Q: What chemical problem does a binder face on the MTH865 family protein from Haloarchaeobius? Here is the pair we begin with.

Target: MDDDAVERELRAQLTAALESAEYPVADPFDLVPAIPGGPQTRFEVGEERYSAMELAVRLADYQSFPYESVDEVVDDVIAAMREEGLL

Starting minibinder: SEEEEKEEREELIKDLLEALENMNIVAEQLVEKGKVTESSYKGFKLLKEAVIEMLEEEIKESDDPEAFEKRVEALKKFGEKLLKRMKEQLKRQQ

Backbone model:
Amino acid sequence: MDDDAVERELRAQLTAALESAEYPVADPFDLVPAIPGGPQTRFEVGEERYSAMELAVRLADYQSFPYESVDEVVDDVIAAMREEGLL
Amino acid sequence: SEEEEKEEREELIKDLLEALENMNIVAEQLVEKGKVTESSYKGFKLLKEAVIEMLEEEIKESDDPEAFEKRVEALKKFGEKLLKRMKEQLKRQQ
Repeated sequence: MDDDAVERELRAQLTAALESAEYPVADPFDLVPAIPGGPQTRFEVGEERYSAMELAVRLADYQSFPYESVDEVVDDVIAAMREEGLL
Repeated sequence: SEEEEKEEREELIKDLLEALENMNIVAEQLVEKGKVTESSYKGFKLLKEAVIEMLEEEIKESDDPEAFEKRVEALKKFGEKLLKRMKEQLKRQQ
């Protein structure tokens, strides 16, 4: 699977998980717990898997609340993962 | 030495647990002052429990002291950011 396909599939997973939150979202305690599978929901990234909590902890320095839409959150998560070498 | 490494690990764990307890105190103040919704309060508790679960997992995986330190420090940083956000909410005027 090429890098563009990995990112596209991750974006779809993140969007599905995070669209249930009530936007605008001002804090992580209104975002991560809103995920339907809970904070331990796993995301597939190529051959790797990360839970929502693992990403929240690893990417804590990159968050820029408030977020106005699911697209804003997902864009920031993707960008942060690139900066951390997870993509 | 092994004794020094054990003491350092215990101190990191103690620091994280203290941060989580401070989160409880601030969360109770936010509820008392009506500055947090019931939903947000439940969110605080869920995130705190998830951090505790991750800490318990790191304690079980104690093969590599450097990896342990990095992961627990990341948990501390996450908790401290949450606490900072909660304290900012407590200070806001309505």

A: The site mixes nonpolar side chains with acidic ones, and a binder has to cover the former while leaving the latter water or polar partners. All the structures and outcomes here are computed, not measured.

Q: Each trial alters the working design and is compared with it. What does R71K do, on the binder's third helix?

A: Arg71 has no lasting contact with the target, and the change is predicted to be harmless, with about the same rank. Lysine keeps the charge and makes no steady contact either. Arg71 stays.

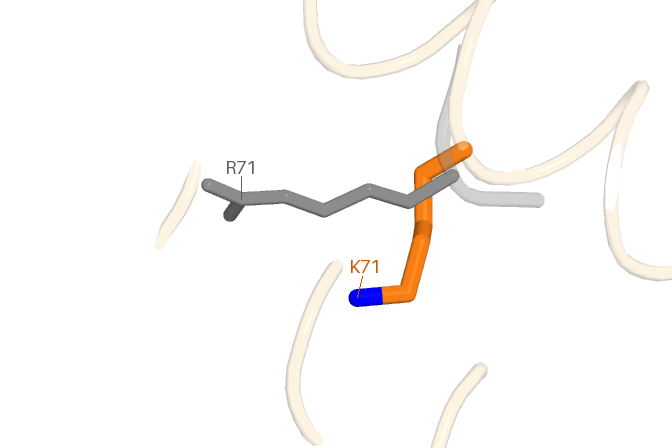
R71K, with no target residue near enough to draw; close-ups show old side chains in gray, new ones in orange and target residues in blue. Here and below, any dashes link polar atoms that lie close in one sampled model; the discussion ignores those that don't recur across predictions.

Q: And L46F/L47N, on the second helix?

A: Leu46 grazes the target's Pro33, while Leu47 lies against its Pro28, Phe29, Val32, Pro33 and Met53. The variant ranks far lower and cannot be placed confidently. A polar amide may suit that nonpolar patch poorly, but the added ring could also be responsible.

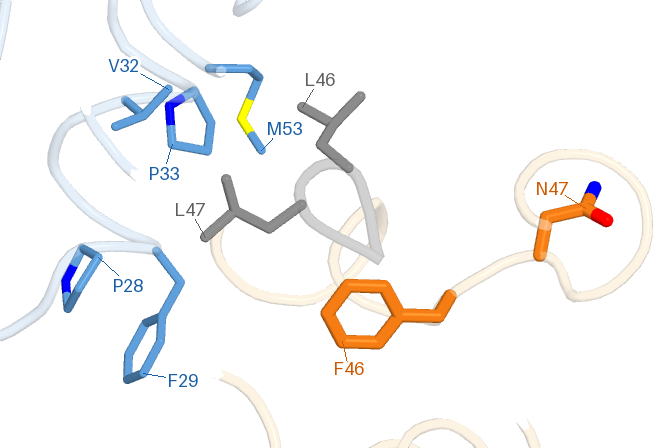
L46F/L47N overlaid on the earlier pose, near target Pro28, Phe29, Val32, Pro33 and Met53.

Q: What about L82F?

A: Leu82, on the third helix, rests on the target's Pro28. The change is predicted to be very harmful, leaving no reliable pose. Perhaps the rigid ring is too bulky here.

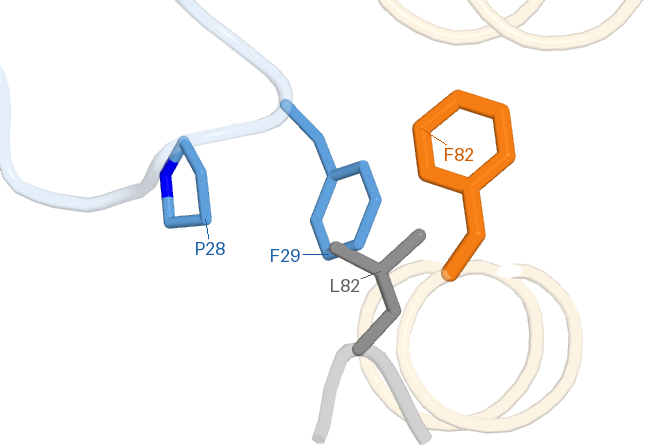
L82F beside target Pro28 and Phe29.

Q: How does F44V fare?

A: Phe44, on the second helix, only brushes the target's Phe29. The variant ranks much lower. Valine makes no steady contact, and the binder's Leu47 loses the target's Pro28, so the ring may support the packing around it.

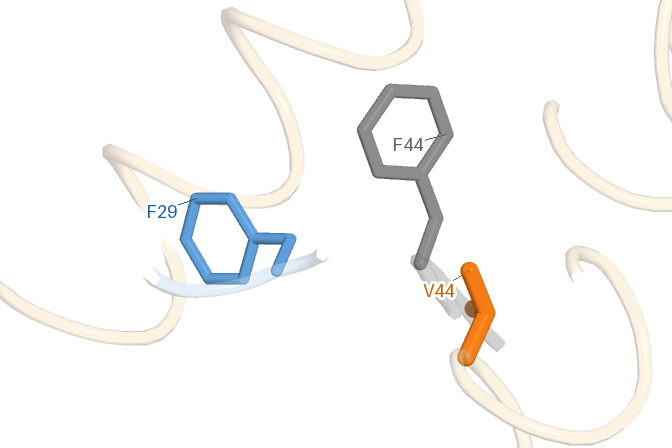
F44V beside target Phe29.

Q: And F78L?

A: Phe78, on the third helix, covers the target's Met53, Ala56 and Val57. Leucine ranks far lower, with no dependable pose. It is probably too small to span that surface.

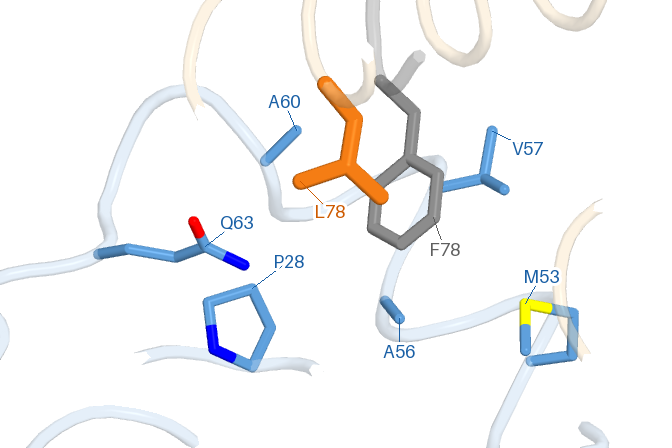
F78L near target Met53, Ala56, Val57 and Ala60.

Q: What happens with V51L?

A: Val51, on the second helix, scarcely reaches the target's Met53. The change is predicted to be helpful and enters the working design. Leucine settles against Met53, its extra length apparently closing a gap.

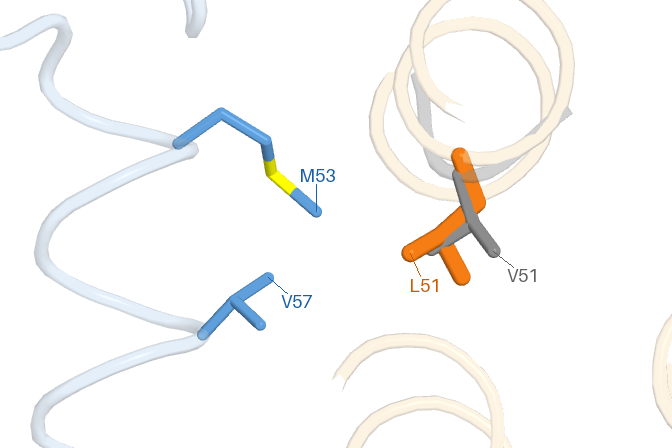
V51L beside target Met53 and Val57.

Q: What of L51V/L82E?

A: Leu51 meets the target's Met53, and Leu82 its Pro28. The pair ranks far lower, and its placement is uncertain. It undoes the previous gain and probably puts a charge against nonpolar surface, though glutamate's share is not isolated.

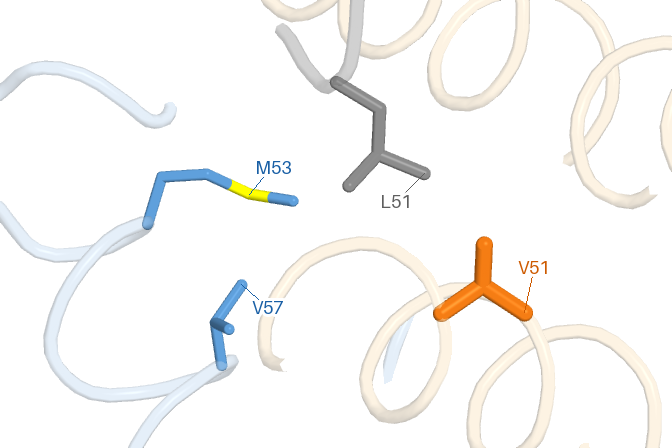
L51V overlaid on the earlier pose, near target Met53 and Val57.

Q: And F78Y/R85F, both on the third helix?

A: Phe78 covers the target's Met53, Ala56 and Val57, while Arg85 lies against its Asp27 and forms a salt bridge with it. This variant ranks higher, and both changes are kept. Tyr78 adds the target's Ala60, and Phe85 meets its Asp27, Pro28 and Phe65. The binder's Leu82 and Met86 also gain contact with target Phe29. Broader packing seems to outweigh the lost salt bridge, but neither change can be credited alone.

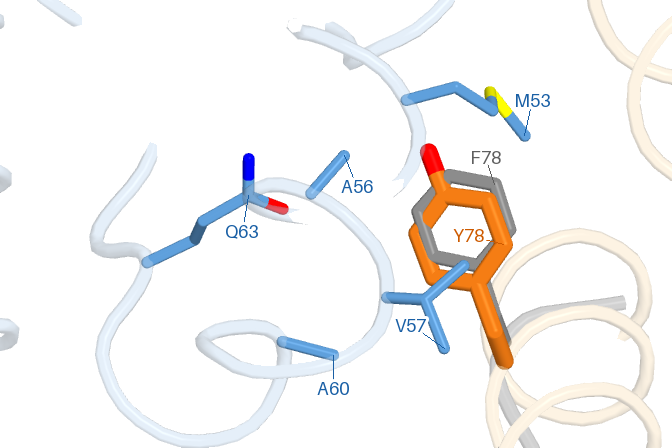
F78Y near target Met53, Ala56, Val57 and Ala60.

Q: What does E21K do?

A: Glu21, on the first helix, has no steady target contact. Reversing its charge is predicted to be harmful. Lysine makes no steady contact either, and the binder's Leu47 gains the target's Pro28, so the contacts do not explain the drop.

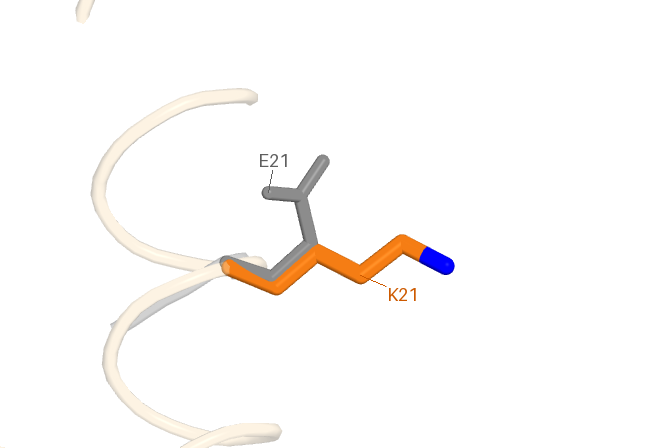
E21K, with no target residue near enough to draw.

Q: How about L51W?

A: Leu51 sits against the target's Met53. Tryptophan ranks lower. It keeps that contact, while the binder's Leu47 gains target Pro28 and its Ala50 gains target Pro39. The large ring may strain the local fit despite these additions.

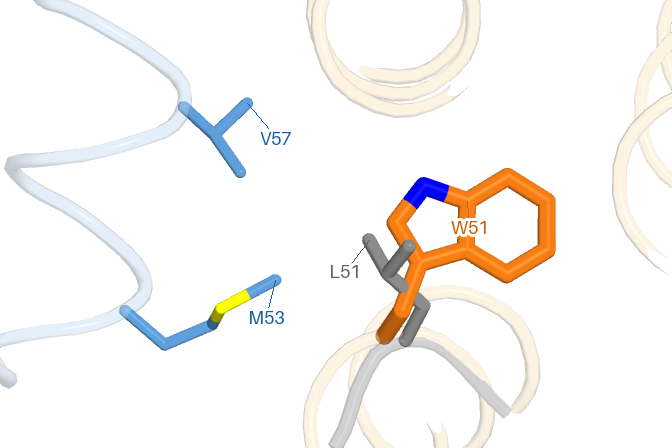
L51W beside target Met53 and Val57.

Q: And L47T?

A: Leu47 now touches the target's Phe29, Val32, Pro33 and Met53. The change is predicted to be helpful and is carried forward. Threonine retains only Phe29 and Met53, but the binder's Met23 gains target Phe29, its Leu46 gains target Pro39, and its Ser40 switches a side-chain hydrogen bond from target Asp30 to Asp27. The binder's Leu51 and Met54 loosen from target Met53 and Val57, respectively. A smaller side chain may let the surfaces settle together differently.

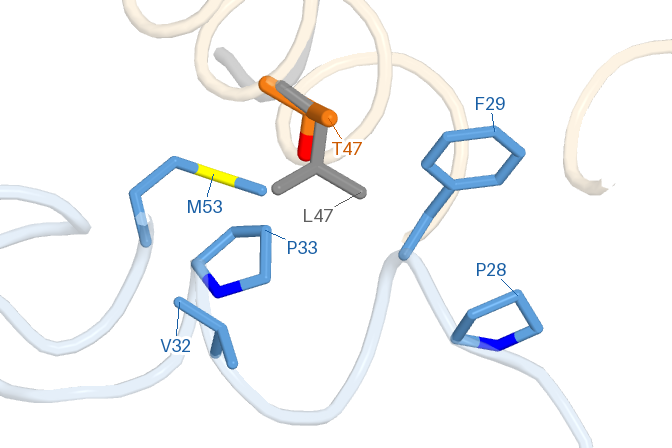
L47T near target Pro28, Phe29, Val32, Pro33 and Met53.

Q: What comes of S39D?

A: Ser39, on the second helix, hydrogen-bonds to the target's Asp30. The variant ranks far lower. Aspartate hardly touches Asp30, probably because a hydrogen-bond donor has given way to a repelling negative charge.

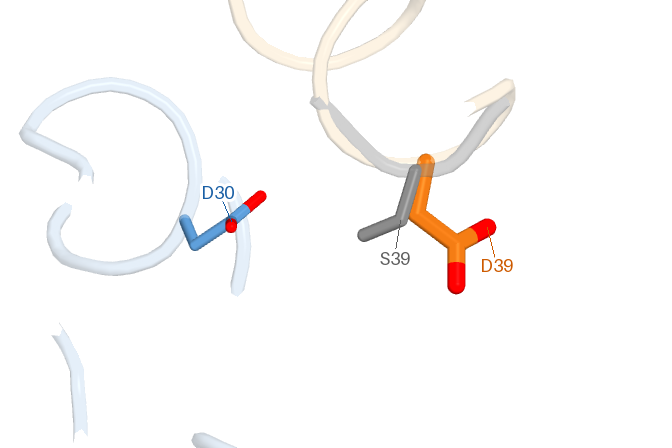
S39D beside target Asp30.

Q: And L51A?

A: Leu51 by now just skims the target's Met53 and Val57. Alanine is predicted to be very harmful, with no trustworthy pose. Leucine may fill space that supports the interface even when its direct contact is light.

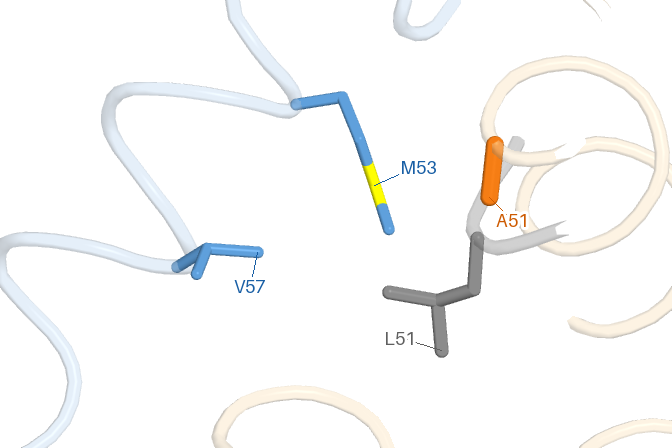
L51A beside target Met53 and Val57.

Q: What does L75W bring?

A: Leu75, on the third helix, leans on the target's Val57. The variant ranks lower. Tryptophan keeps that contact, and the binder's Lys81 gains a salt bridge to target Asp61, so the contacts leave the decline unexplained.

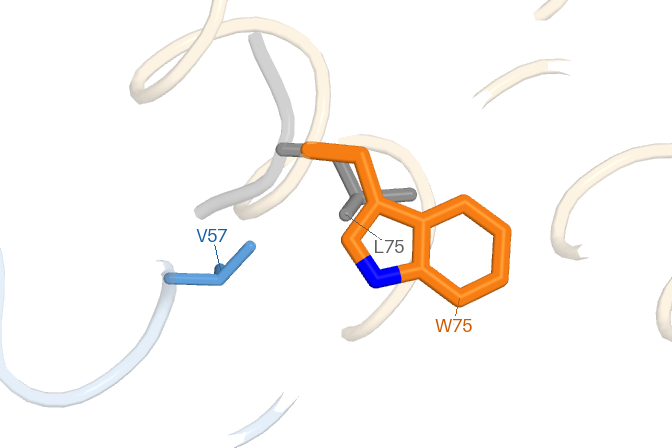
L75W beside target Val57.

Q: How does M86I do?

A: Met86, on the third helix, lies against the target's Phe29. Isoleucine ranks much lower and cannot be positioned with confidence. A shorter, branched side chain may be unable to follow the ring as flexible methionine does.

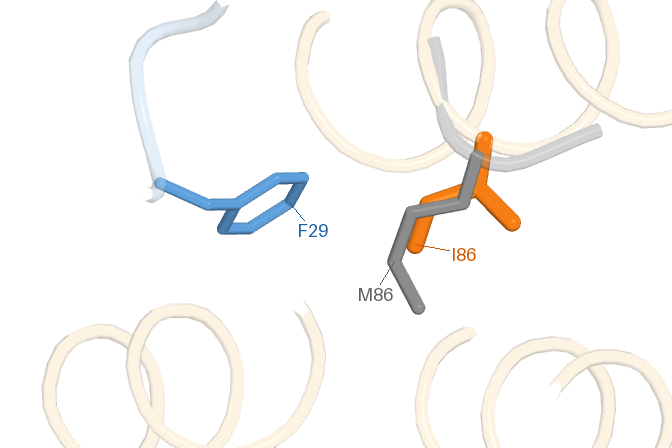
M86I beside target Phe29.

Q: And Y78H/M86T?

A: Tyr78 spans the target's Met53, Ala56, Val57 and Ala60, and Met86 touches its Phe29. Together the changes are predicted to be very harmful, and no reliable pose emerges. Both put smaller, polar side chains at nonpolar contacts, so either could be responsible.

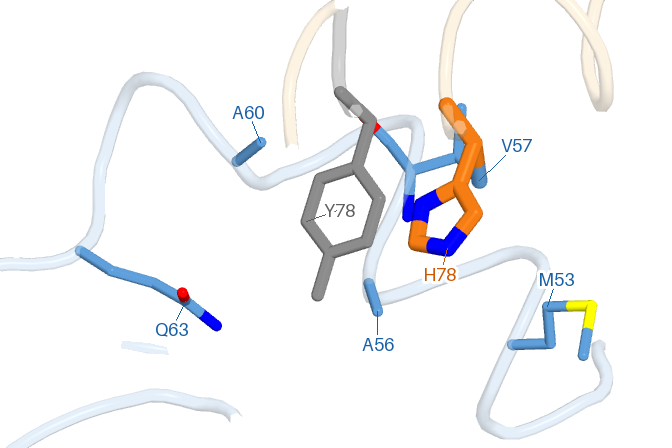
Y78H near target Met53, Ala56, Val57 and Ala60.

Q: What about F44R?

A: Phe44 now rests fully against the target's Phe29. Arginine ranks far lower. It finds no steady contact and the pose shifts: the binder's Ser39 and Ser40 lose hydrogen bonds to target Asp30 and Asp27, and its Lys81 leaves target Ala60. As with valine, losing the ring seems to unsettle other contacts.

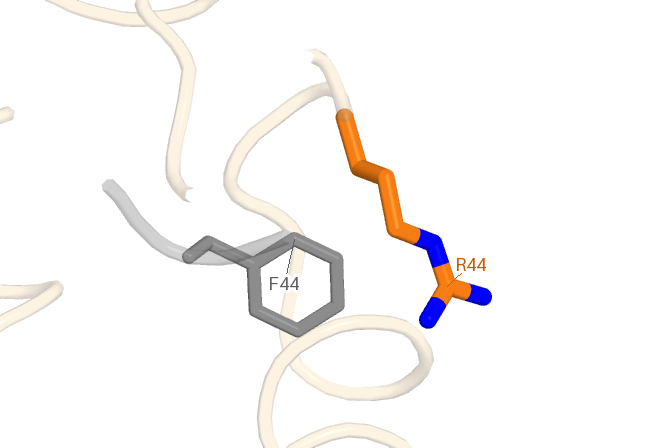
F44R with the old binder overlaid on the new pose, and no target residue near enough to draw.

Q: And L46M/M54F, on the second helix?

A: Leu46 touches the target's Pro33 and Pro39, and Met54 its Met53 and Glu54. The pair ranks far lower. Met46 keeps both prolines, but Phe54 retains only Glu54. The binder's Thr47 and Tyr78 lose target Met53, although its Leu51 regains it. The binder's Met23 also leaves target Phe29, and its Arg71 nears the like-charged target Arg58. Disrupted packing is a plausible cause, though the two changes cannot be separated.

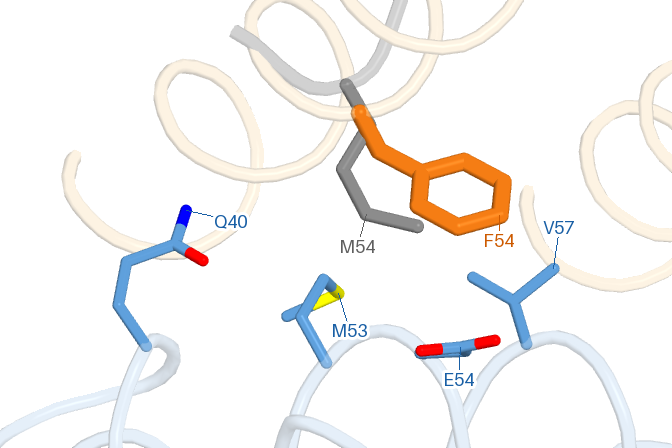
M54F near target Gln40, Met53, Glu54 and Val57.

Q: Which design comes out best overall?

A: The one carrying L47T/V51L/F78Y/R85F. It ranks far higher than the start, and its predicted interface is confident.

Final minibinder: SEEEEKEEREELIKDLLEALENMNIVAEQLVEKGKVTESSYKGFKLTKEALIEMLEEEIKESDDPEAFEKRVEALKKYGEKLLKFMKEQLKRQQ

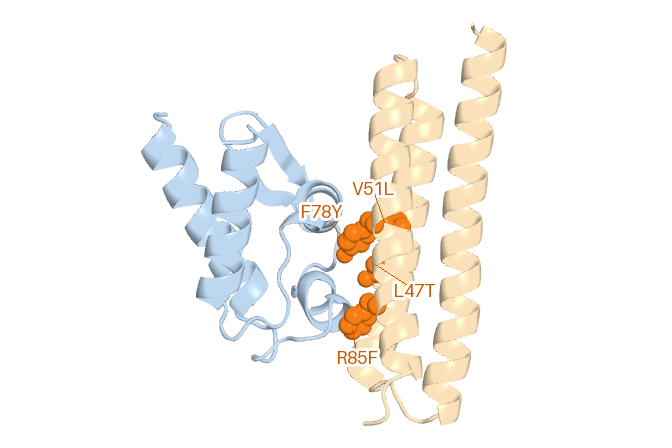
The final complex, with the target pale blue, the binder pale orange and side chains that differ from the start as orange spheres.

Q: So what does this target want from a binder?

A: The predictions favor close packing around two spots. The target's Phe29 is surrounded by the binder's Met23, Phe44, Thr47, Leu82, Phe85 and Met86, with a ring preferred at 44, a compact side chain at 47, leucine at 82 and flexible methionine at 86. The target's Met53, Ala56, Val57 and Ala60 favor a broad aromatic at binder position 78, with Thr47, Ala50, Met54 and Leu75 completing the cover and mid-sized Leu51 alongside.

At the edge, the modelled binder offers Ser39, Ser40 and Glu53 as hydrogen-bond partners for the target's Asp30, Asp27 and Gln40. The predictions argue against an acid at binder position 39, losing the ring at 44 or 78, alanine at 51, and oversized rings at 51, 75 or 82. They also favor caution with side chains that make only light contact, since these may support the packing around them.